# Reading a nanobody interface on a thioredoxin-like fold protein

The target is a thioredoxin-like fold domain-containing protein, possibly just one domain of it, and the binder is a 116-residue nanobody. Every structure and outcome here comes from computation; no affinity has been measured.

Target sequence: MDISVIKASLVNDFNGIKIGSDDAPKKIIEFMNLRCPYCKQWFEDSRTVLDQAVADGKVQRIIKLLDKDKISLQRGNVMHEYIRPDSDQALIQIQQAYDTQDIWGDFELEDVANYAENTLHFEQQANRELQQEIRNEAEQANIKFVPTVVIGEHIFDESIDEATLTSYLTE

Starting nanobody: QVQLVESGGGLVQPRGSLRLSCAASGFTSSILMTSWYRQAPGKEREMVSTIDFFDGETNYSDSVKGRFTISRDNAKNTVYLHMNSLKPEDTAVYYCNARRGFRSPWGQGTQVTVSS

The two are predicted to dock like this:
């Protein structure tokens, strides 16, 4: 990923799924898609470190579910409509979506919605405006890939090593 | 855990060809992408080619486009780099990398030497 073209200053810290205190000294902003296997890997690898940093009051996570036009990622766009953006359950729902990604990830789009509703027992959310705002933000910041993670001036993806991530959370 | 072993390097004359292999073992279903990098003496490691296991997309650096081809044999857990029209500037240690999150291992490297 060529991070030199990404404009981190155009990434806001108020749109998305917020986990942790608004008063945390650092914000970690995570552009993700629920069909992306690299995003699933990021979510799973980072979970323990980020859960601890949130619990310690060091960071607020801001997860931005980014709709993508790429055919291989469109199923994630449907699943994004089912994540509660204003609920502590968002992490639980995201984990459930990733745990079942191999099941619904190749369904027809209508069948993804049916799976979310009837198997995962998710409720469709009024997320269209938020999803459009996140798409516009990513376009303006020149964020073309997921996952793209931003903390301060640091920009990276899931292939960051754990020691470097921990350093960014505490600097 | 995932381990990678490169092979197929050697000494070759200009305009010659080689095939490098990157054999993966261990929890290979966790690999999302395999990449070839190379490092010439006194230079930084640079990307040569990638193959994405999710959508099959391949990418090449400008210096090797049209000369090198990356391919995958899933049954053998092996990724190949087919190198044609080799030049002295292709002389380097070639490494493979398996992108799988925090623990994305590298192989030990295989030397390619193109005589000048």

Residues are numbered sequentially along each chain, not by an antibody scheme.

All three binding loops meet the target. In CDR1, Leu32 rests against the target's Pro37, Tyr38 and Gln41, and its backbone hydrogen-bonds to Tyr38. In CDR2, Asp52 also hydrogen-bonds to that tyrosine, Phe54 lies against the target's Arg35, Pro37, Ser72 and Leu73, and Asp55 and Glu57 form salt bridges with its Lys70.

In CDR3, Arg99 leans on the target's Tyr38 and pairs with its Asp157 and Glu158. The binder's Phe102 sits among the target's Trp42, Asp45, Ser46, Ile160, Glu162 and Leu165, with a backbone hydrogen bond to Asp45. This design is the first running best.

## 1. N97H

Here's what N97H does to this binder: it raises predicted affinity. Neither asparagine nor histidine at this CDR3 position keeps steady contact with the target, so the contacts do not explain the gain. His97 is carried forward.

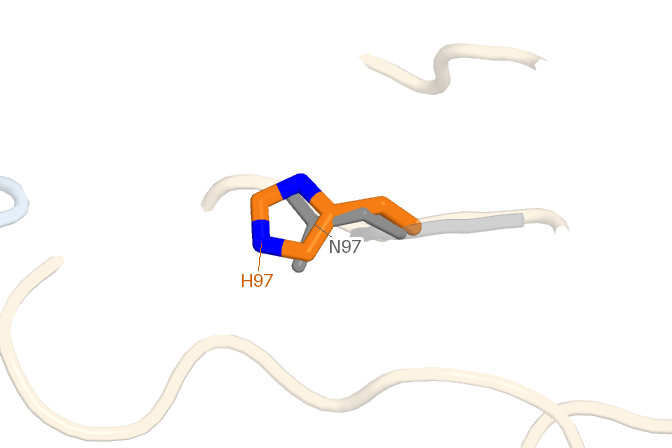
N97H, with no target residue near enough to draw; in close-ups the old side chain is gray, the new one orange and target residues blue. Only one of the repeated predictions is pictured each time, with dashes for its possible hydrogen bonds; only those that persist from model to model count as bonds in the text.

## 2. F54W

For the binder in complex with the target, F54W is predicted to be an affinity-reducing change. Tryptophan keeps phenylalanine's partners and adds the target's Tyr38, but the binder's Leu32 loses the target's Gln41. The larger ring may fit only by disturbing its surroundings. Phe54 stays.

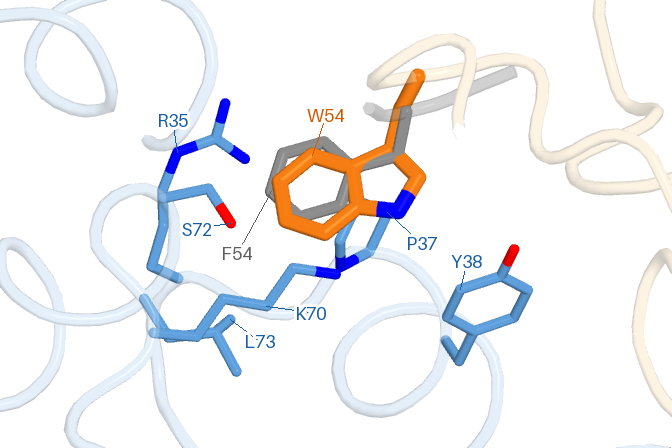
F54W beside the target's Arg35, Pro37, Tyr38, Ser72 and Leu73.

## 3. D55Y

For the D55Y variant, we'd expect binding to be stronger than the running best's. This CDR2 position gives up its salt bridge to the target's Lys70 and instead lies against Tyr38, Lys70, Ser72 and Leu73. In this setting, the surface covered by an aromatic ring seems to outweigh the lost charge pair. Tyr55 joins the running best.

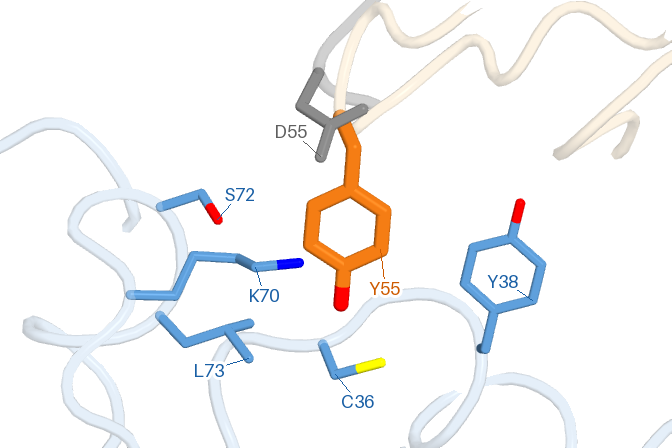
D55Y with the target's Tyr38, Lys70, Ser72 and Leu73.

## 4. M33G

When M33G is examined for binding, the predicted result is a large loss relative to the running best. Met33, in CDR1, only grazes the target's Tyr38, and glycine makes no lasting contact. So small a difference hardly accounts for the drop. Glycine's flexibility may unsettle this particular loop arrangement, and the swap is dropped.

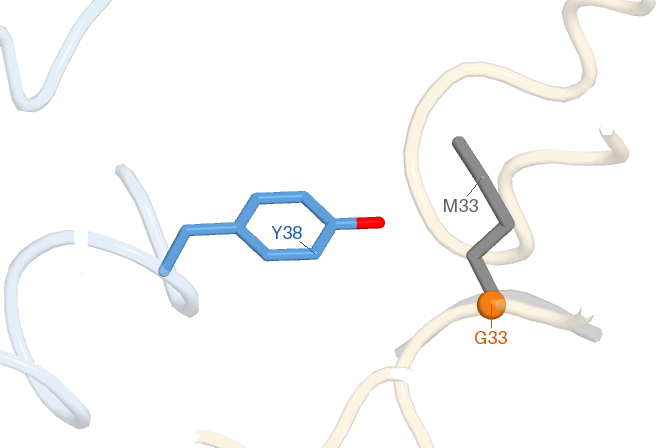
M33G near the target's Tyr38.

## 5. E57R

E57R, compared with the running best, is predicted to reduce affinity sharply. Glu57, in CDR2, by now only brushes the target's Lys70, and arginine finds no steady partner. The binder's Asp52 and Tyr55 also stop packing against the target's Tyr38 and Leu73, respectively. A positive charge near the lysine plausibly pushes the loop out of place. Glu57 remains.

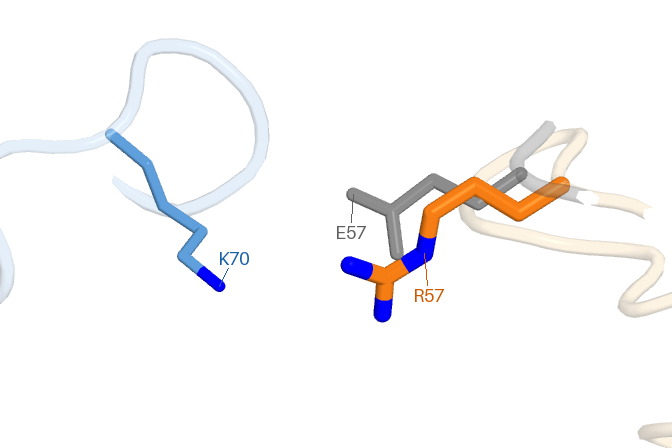
E57R near the target's Lys70.

## 6. F54W

Here's what F54W does with Tyr55 now beside it: it greatly lowers predicted affinity. Tryptophan retains the target's Arg35, Pro37 and Ser72 but loses Leu73. The binder's Tyr55 loses that leucine too, and Asp52 no longer packs against the target's Tyr38. Bulk again appears disruptive, perhaps more so with a large neighbour. Phe54 stays.

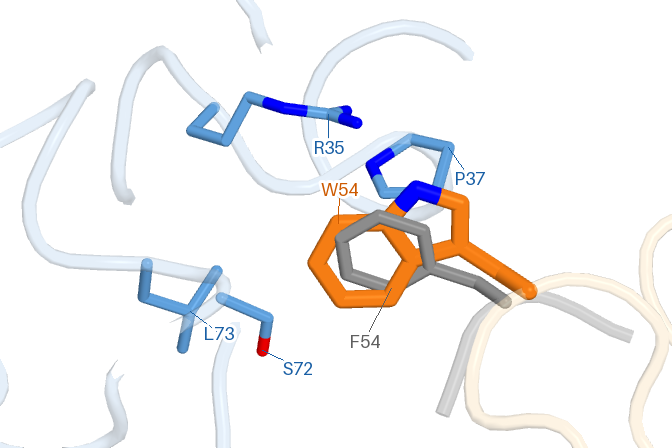
F54W with the target's Arg35, Pro37, Ser72 and Leu73.

## 7. F54Y

In the modelled complex, F54Y is a strongly affinity-reducing change. The tyrosine gains a hydrogen bond to the target's Arg35 and still meets Pro37, but leaves Ser72 and Leu73. The binder's Asp52 and Tyr55 both lose packing on the target's Tyr38, and Tyr55 also loses Leu73. Satisfying the hydroxyl may draw the ring out of its seat. The swap is not kept.

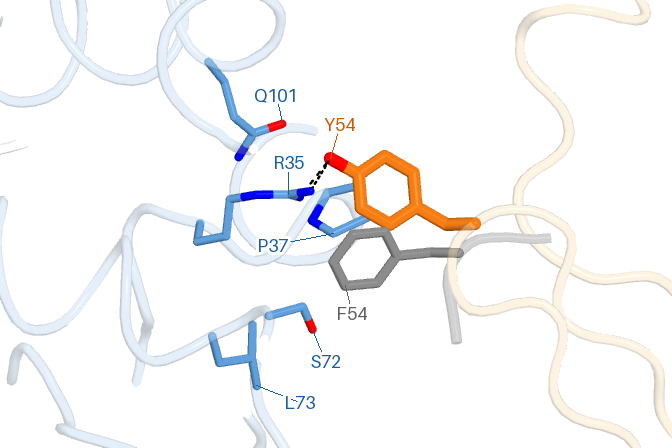
F54Y with the target's Arg35, Pro37, Ser72 and Leu73.

## 8. M33G, Y55D and G56D

With M33G, Y55D and G56D together, we'd expect binding to be stronger than the running best's. Gly33 skims the target's Tyr38, as methionine did, and CDR2 position 56 has no steady contact before or after. Asp55 trades tyrosine's broad packing for a salt bridge to the target's Lys70, plus a hydrogen bond and packing with Ser72.

Elsewhere in the binder, Asp52 gains a salt bridge to that lysine, Glu57 packs against it, and Ser104 meets the target's Ser159, while Phe54 leaves the target's Arg35. An acidic cluster around the lysine could explain the gain, but no single swap can take the credit. Gly33 was costly alone and Asp55 earlier lost to tyrosine, so context matters. All three are carried forward.

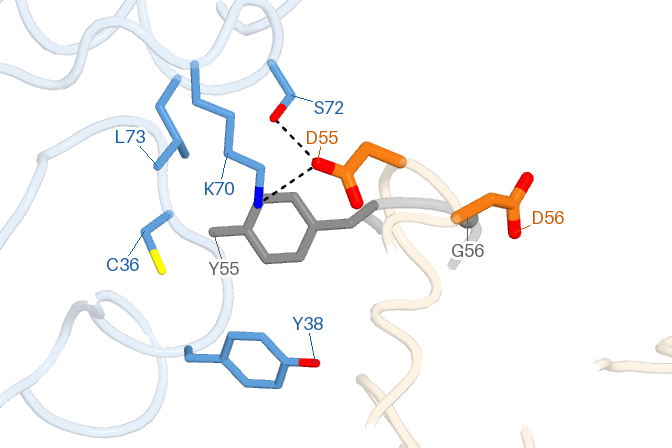
Y55D and G56D with the target's Tyr38, Lys70, Ser72 and Leu73.

## 9. G33P

Turning to G33P, the predicted result for binding is a loss relative to the running best. Position 33 loses its light touch on the target's Tyr38. More tellingly, the binder's Leu32 loses the target's Pro37 and Tyr38, including the backbone hydrogen bond. The binder's Phe53 moves against both residues and Phe54 against the tyrosine, apparently without compensating. Proline's restricted backbone probably reshapes CDR1. Gly33 stays.

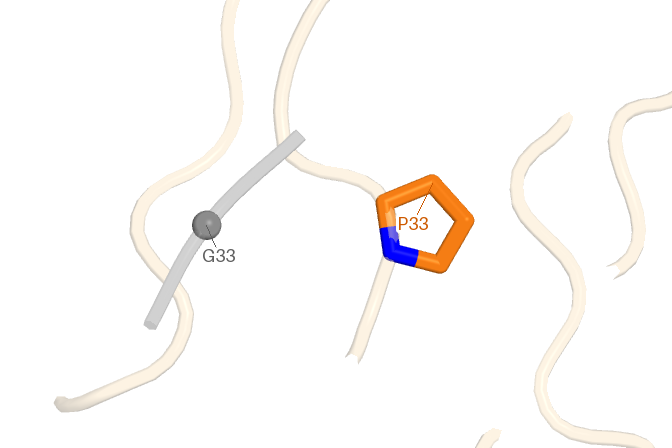
G33P, with the old binder laid onto the new pose and no target residue near enough to draw.

## 10. F102Y

F102Y, compared with the running best, is predicted to reduce affinity. Tyrosine keeps the backbone hydrogen bond to the target's Asp45, adds a bond to that residue's backbone and picks up Asp161. However, it loses Trp42, Ser46 and Leu165, and the binder's Phe54 slips off the target's Ser72. The hydroxyl seems to keep the ring from settling against the pocket's nonpolar residues. Phe102 remains.

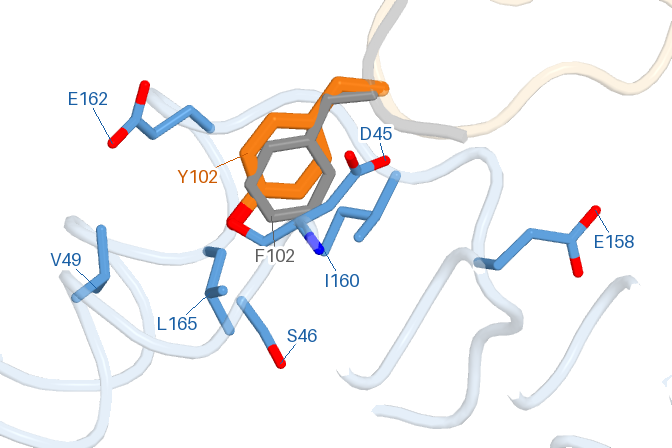
F102Y among the target's Asp45, Ser46, Ile160, Glu162 and Leu165.

## 11. R99G

Here's what R99G does to this binder: it drastically lowers predicted affinity. No reliable pose emerges, so new contacts cannot be read. Glycine removes the long, positive side chain that lay on the target's Tyr38 and paired with Asp157 and Glu158, which suggests that Arg99 anchors CDR3. It is retained.

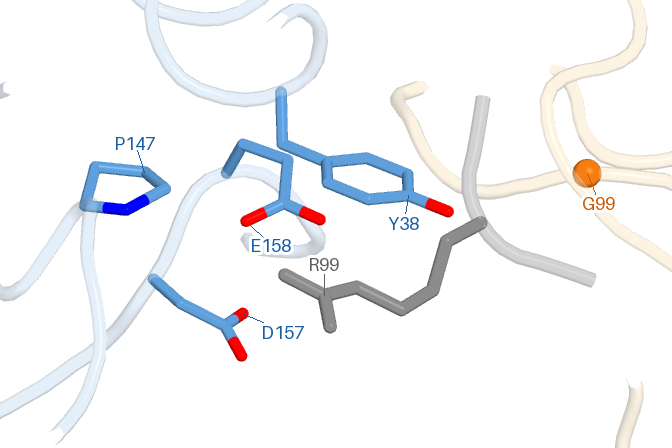
R99G with the target's Tyr38, Pro147, Asp157 and Glu158.

## 12. G33F, F54Y and F102S

For the complex, combining G33F, F54Y and F102S is predicted to be a strongly affinity-reducing change, and the binder cannot be placed with confidence. The swaps add bulk near the target's Tyr38, put a hydroxyl on the ring facing its Pro37 and Leu73, and remove the ring beside its Trp42. Any of these could contribute. None is kept.

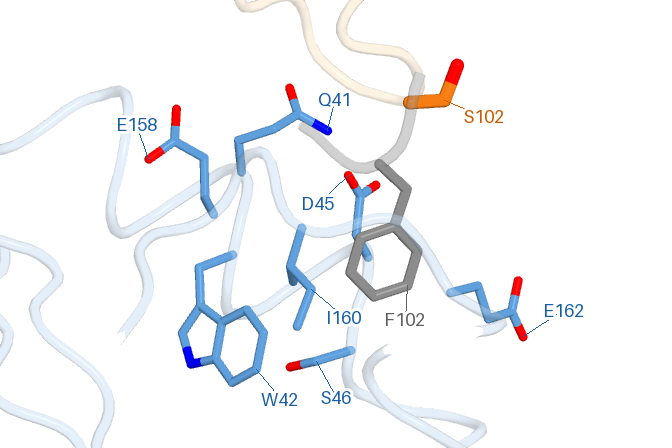
F102S with the target's Trp42, Asp45, Ser46 and Ile160, the variant laid onto the earlier design's pose.

## 13. L32D, G101S and F102V

For L32D, G101S and F102V together, we'd expect binding to be far weaker than the running best's. Again there is no trustworthy pose. Aspartate puts charge where leucine covered the target's Pro37 and Tyr38, serine enlarges a CDR3 glycine that skirted the target's Asp45 and Glu158, and valine shrinks the residue facing its Trp42. Their effects cannot be separated here, and all are discarded.

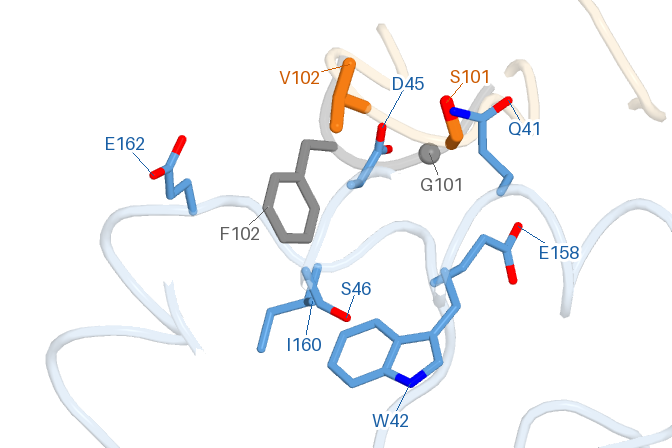
F102V and G101S with the target's Gln41, Trp42, Asp45 and Glu158, the variant laid onto the earlier design's pose.

## 14. F54S

When binding is modelled for F54S, the result is a large loss relative to the running best. Serine holds none of phenylalanine's contacts with the target's Pro37, Ser72 and Leu73. The binder's Asp52 loses its hydrogen bond to the target's Tyr38, and Asp55 lets go of Ser72. The ring thus appears both to cover this patch and to position its polar neighbours. Phe54 stays.

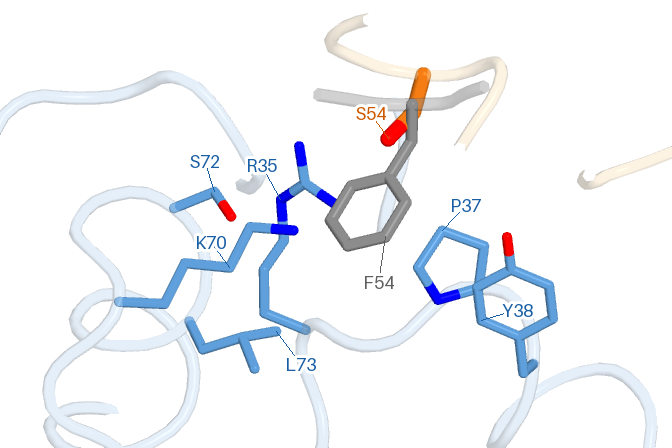
F54S with the target's Pro37, Tyr38, Ser72 and Leu73.

## 15. F102V

F102V alone, compared with the running best, is predicted to reduce affinity greatly. The backbone hydrogen bond to the target's Asp45 survives, but valine packs only against Asp45 and Asp161, and the binder's Leu32 loses the target's Gln41. Valine is nonpolar but presumably too short to reach the target's Trp42, Ile160 and Leu165. Phe102 is retained.

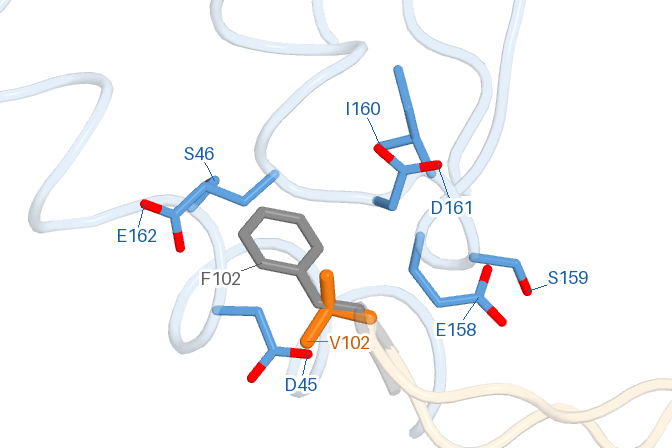
F102V with the target's Asp45, Ser46, Ile160 and Asp161.

## 16. G33N, D52Y and N59W

Here's what G33N, D52Y and N59W jointly do: they lower predicted affinity steeply, leaving the pose unresolved. Asp52 had linked the target's Tyr38 and Lys70, and tyrosine cannot supply its charge. Asn59, in CDR2, had rested on the target's Phe145, where tryptophan may be too large, and Gly33 had only grazed Tyr38. The responsible swap is unknown, and none is kept.

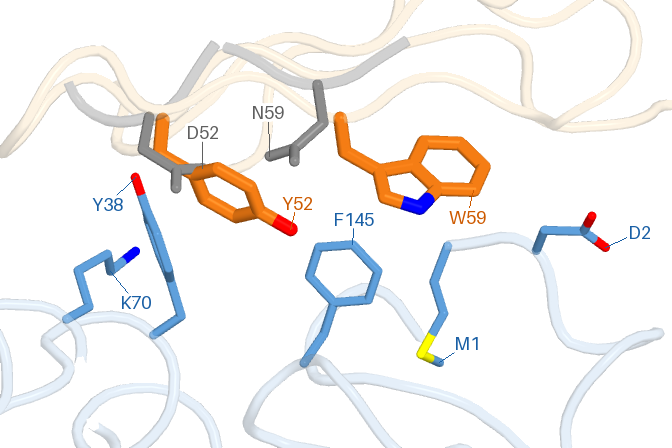
D52Y and N59W with the target's Tyr38, Lys70 and Phe145.

## 17. F53Y

For the binder in complex with the target, F53Y is predicted to be roughly affinity-neutral. Either ring at this CDR2 position makes only glancing contact with the target's Tyr38, so the hydroxyl probably has little to gain or disturb. The running best keeps Phe53.

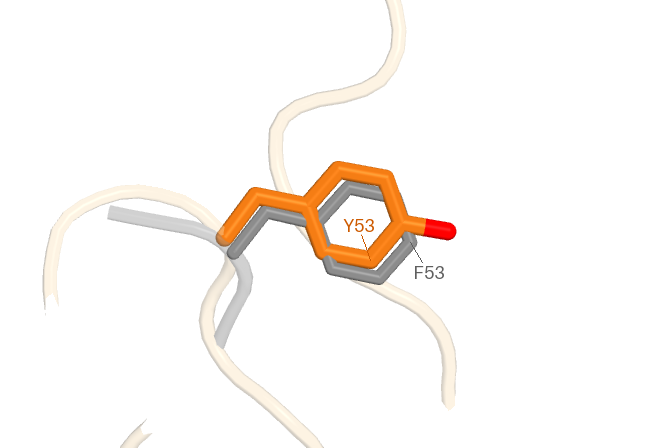
F53Y, with no target residue near enough to draw.

## What this target wants from a binder

The best design overall is candidate 8, which differs from the start by M33G, G56D and N97H. It has a confidently modelled interface and is predicted to bind far better than the starting nanobody.

Final nanobody: QVQLVESGGGLVQPRGSLRLSCAASGFTSSILGTSWYRQAPGKEREMVSTIDFFDDETNYSDSVKGRFTISRDNAKNTVYLHMNSLKPEDTAVYYCHARRGFRSPWGQGTQVTVSS

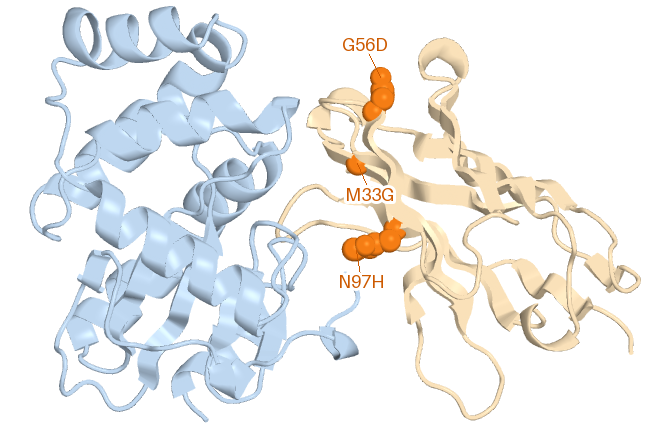
The whole final complex, with the target pale blue, the binder pale orange and side chains that differ from the start as orange spheres.

The predictions favor phenylalanine at binder positions 54 and 102, the first against the target's Pro37, Ser72 and Leu73, the second beside its Trp42, Ile160 and Leu165. They favor arginine at 99, facing the target's Asp157 and Glu158, and an acidic CDR2, with Asp52, Asp55 and Glu57 around its Lys70. Tyrosine can also serve at 55, depending on context.

The target's Tyr38 is the hub, held by the binder's Leu32, Asp52 and Arg99, although Leu32 and Asp52 are never swapped alone. At the edges, the binder's Asn59 and Ser104 meet the target's Phe145 and Ser159, and framework Tyr37 hydrogen-bonds to the backbone of its Met1. Gly33, Asp56 and His97 make little or no contact, so any benefit is probably indirect, and the first two are supported only in combination.

The predictions argue against shrinking or hydroxylating either key phenylalanine, enlarging position 54, removing Arg99, placing a positive charge at 57 or putting proline at 33. On this surface, they favor nonpolar rings that fit closely and charges that complement the target's, over an extra hydrogen bond gained at the expense of packing.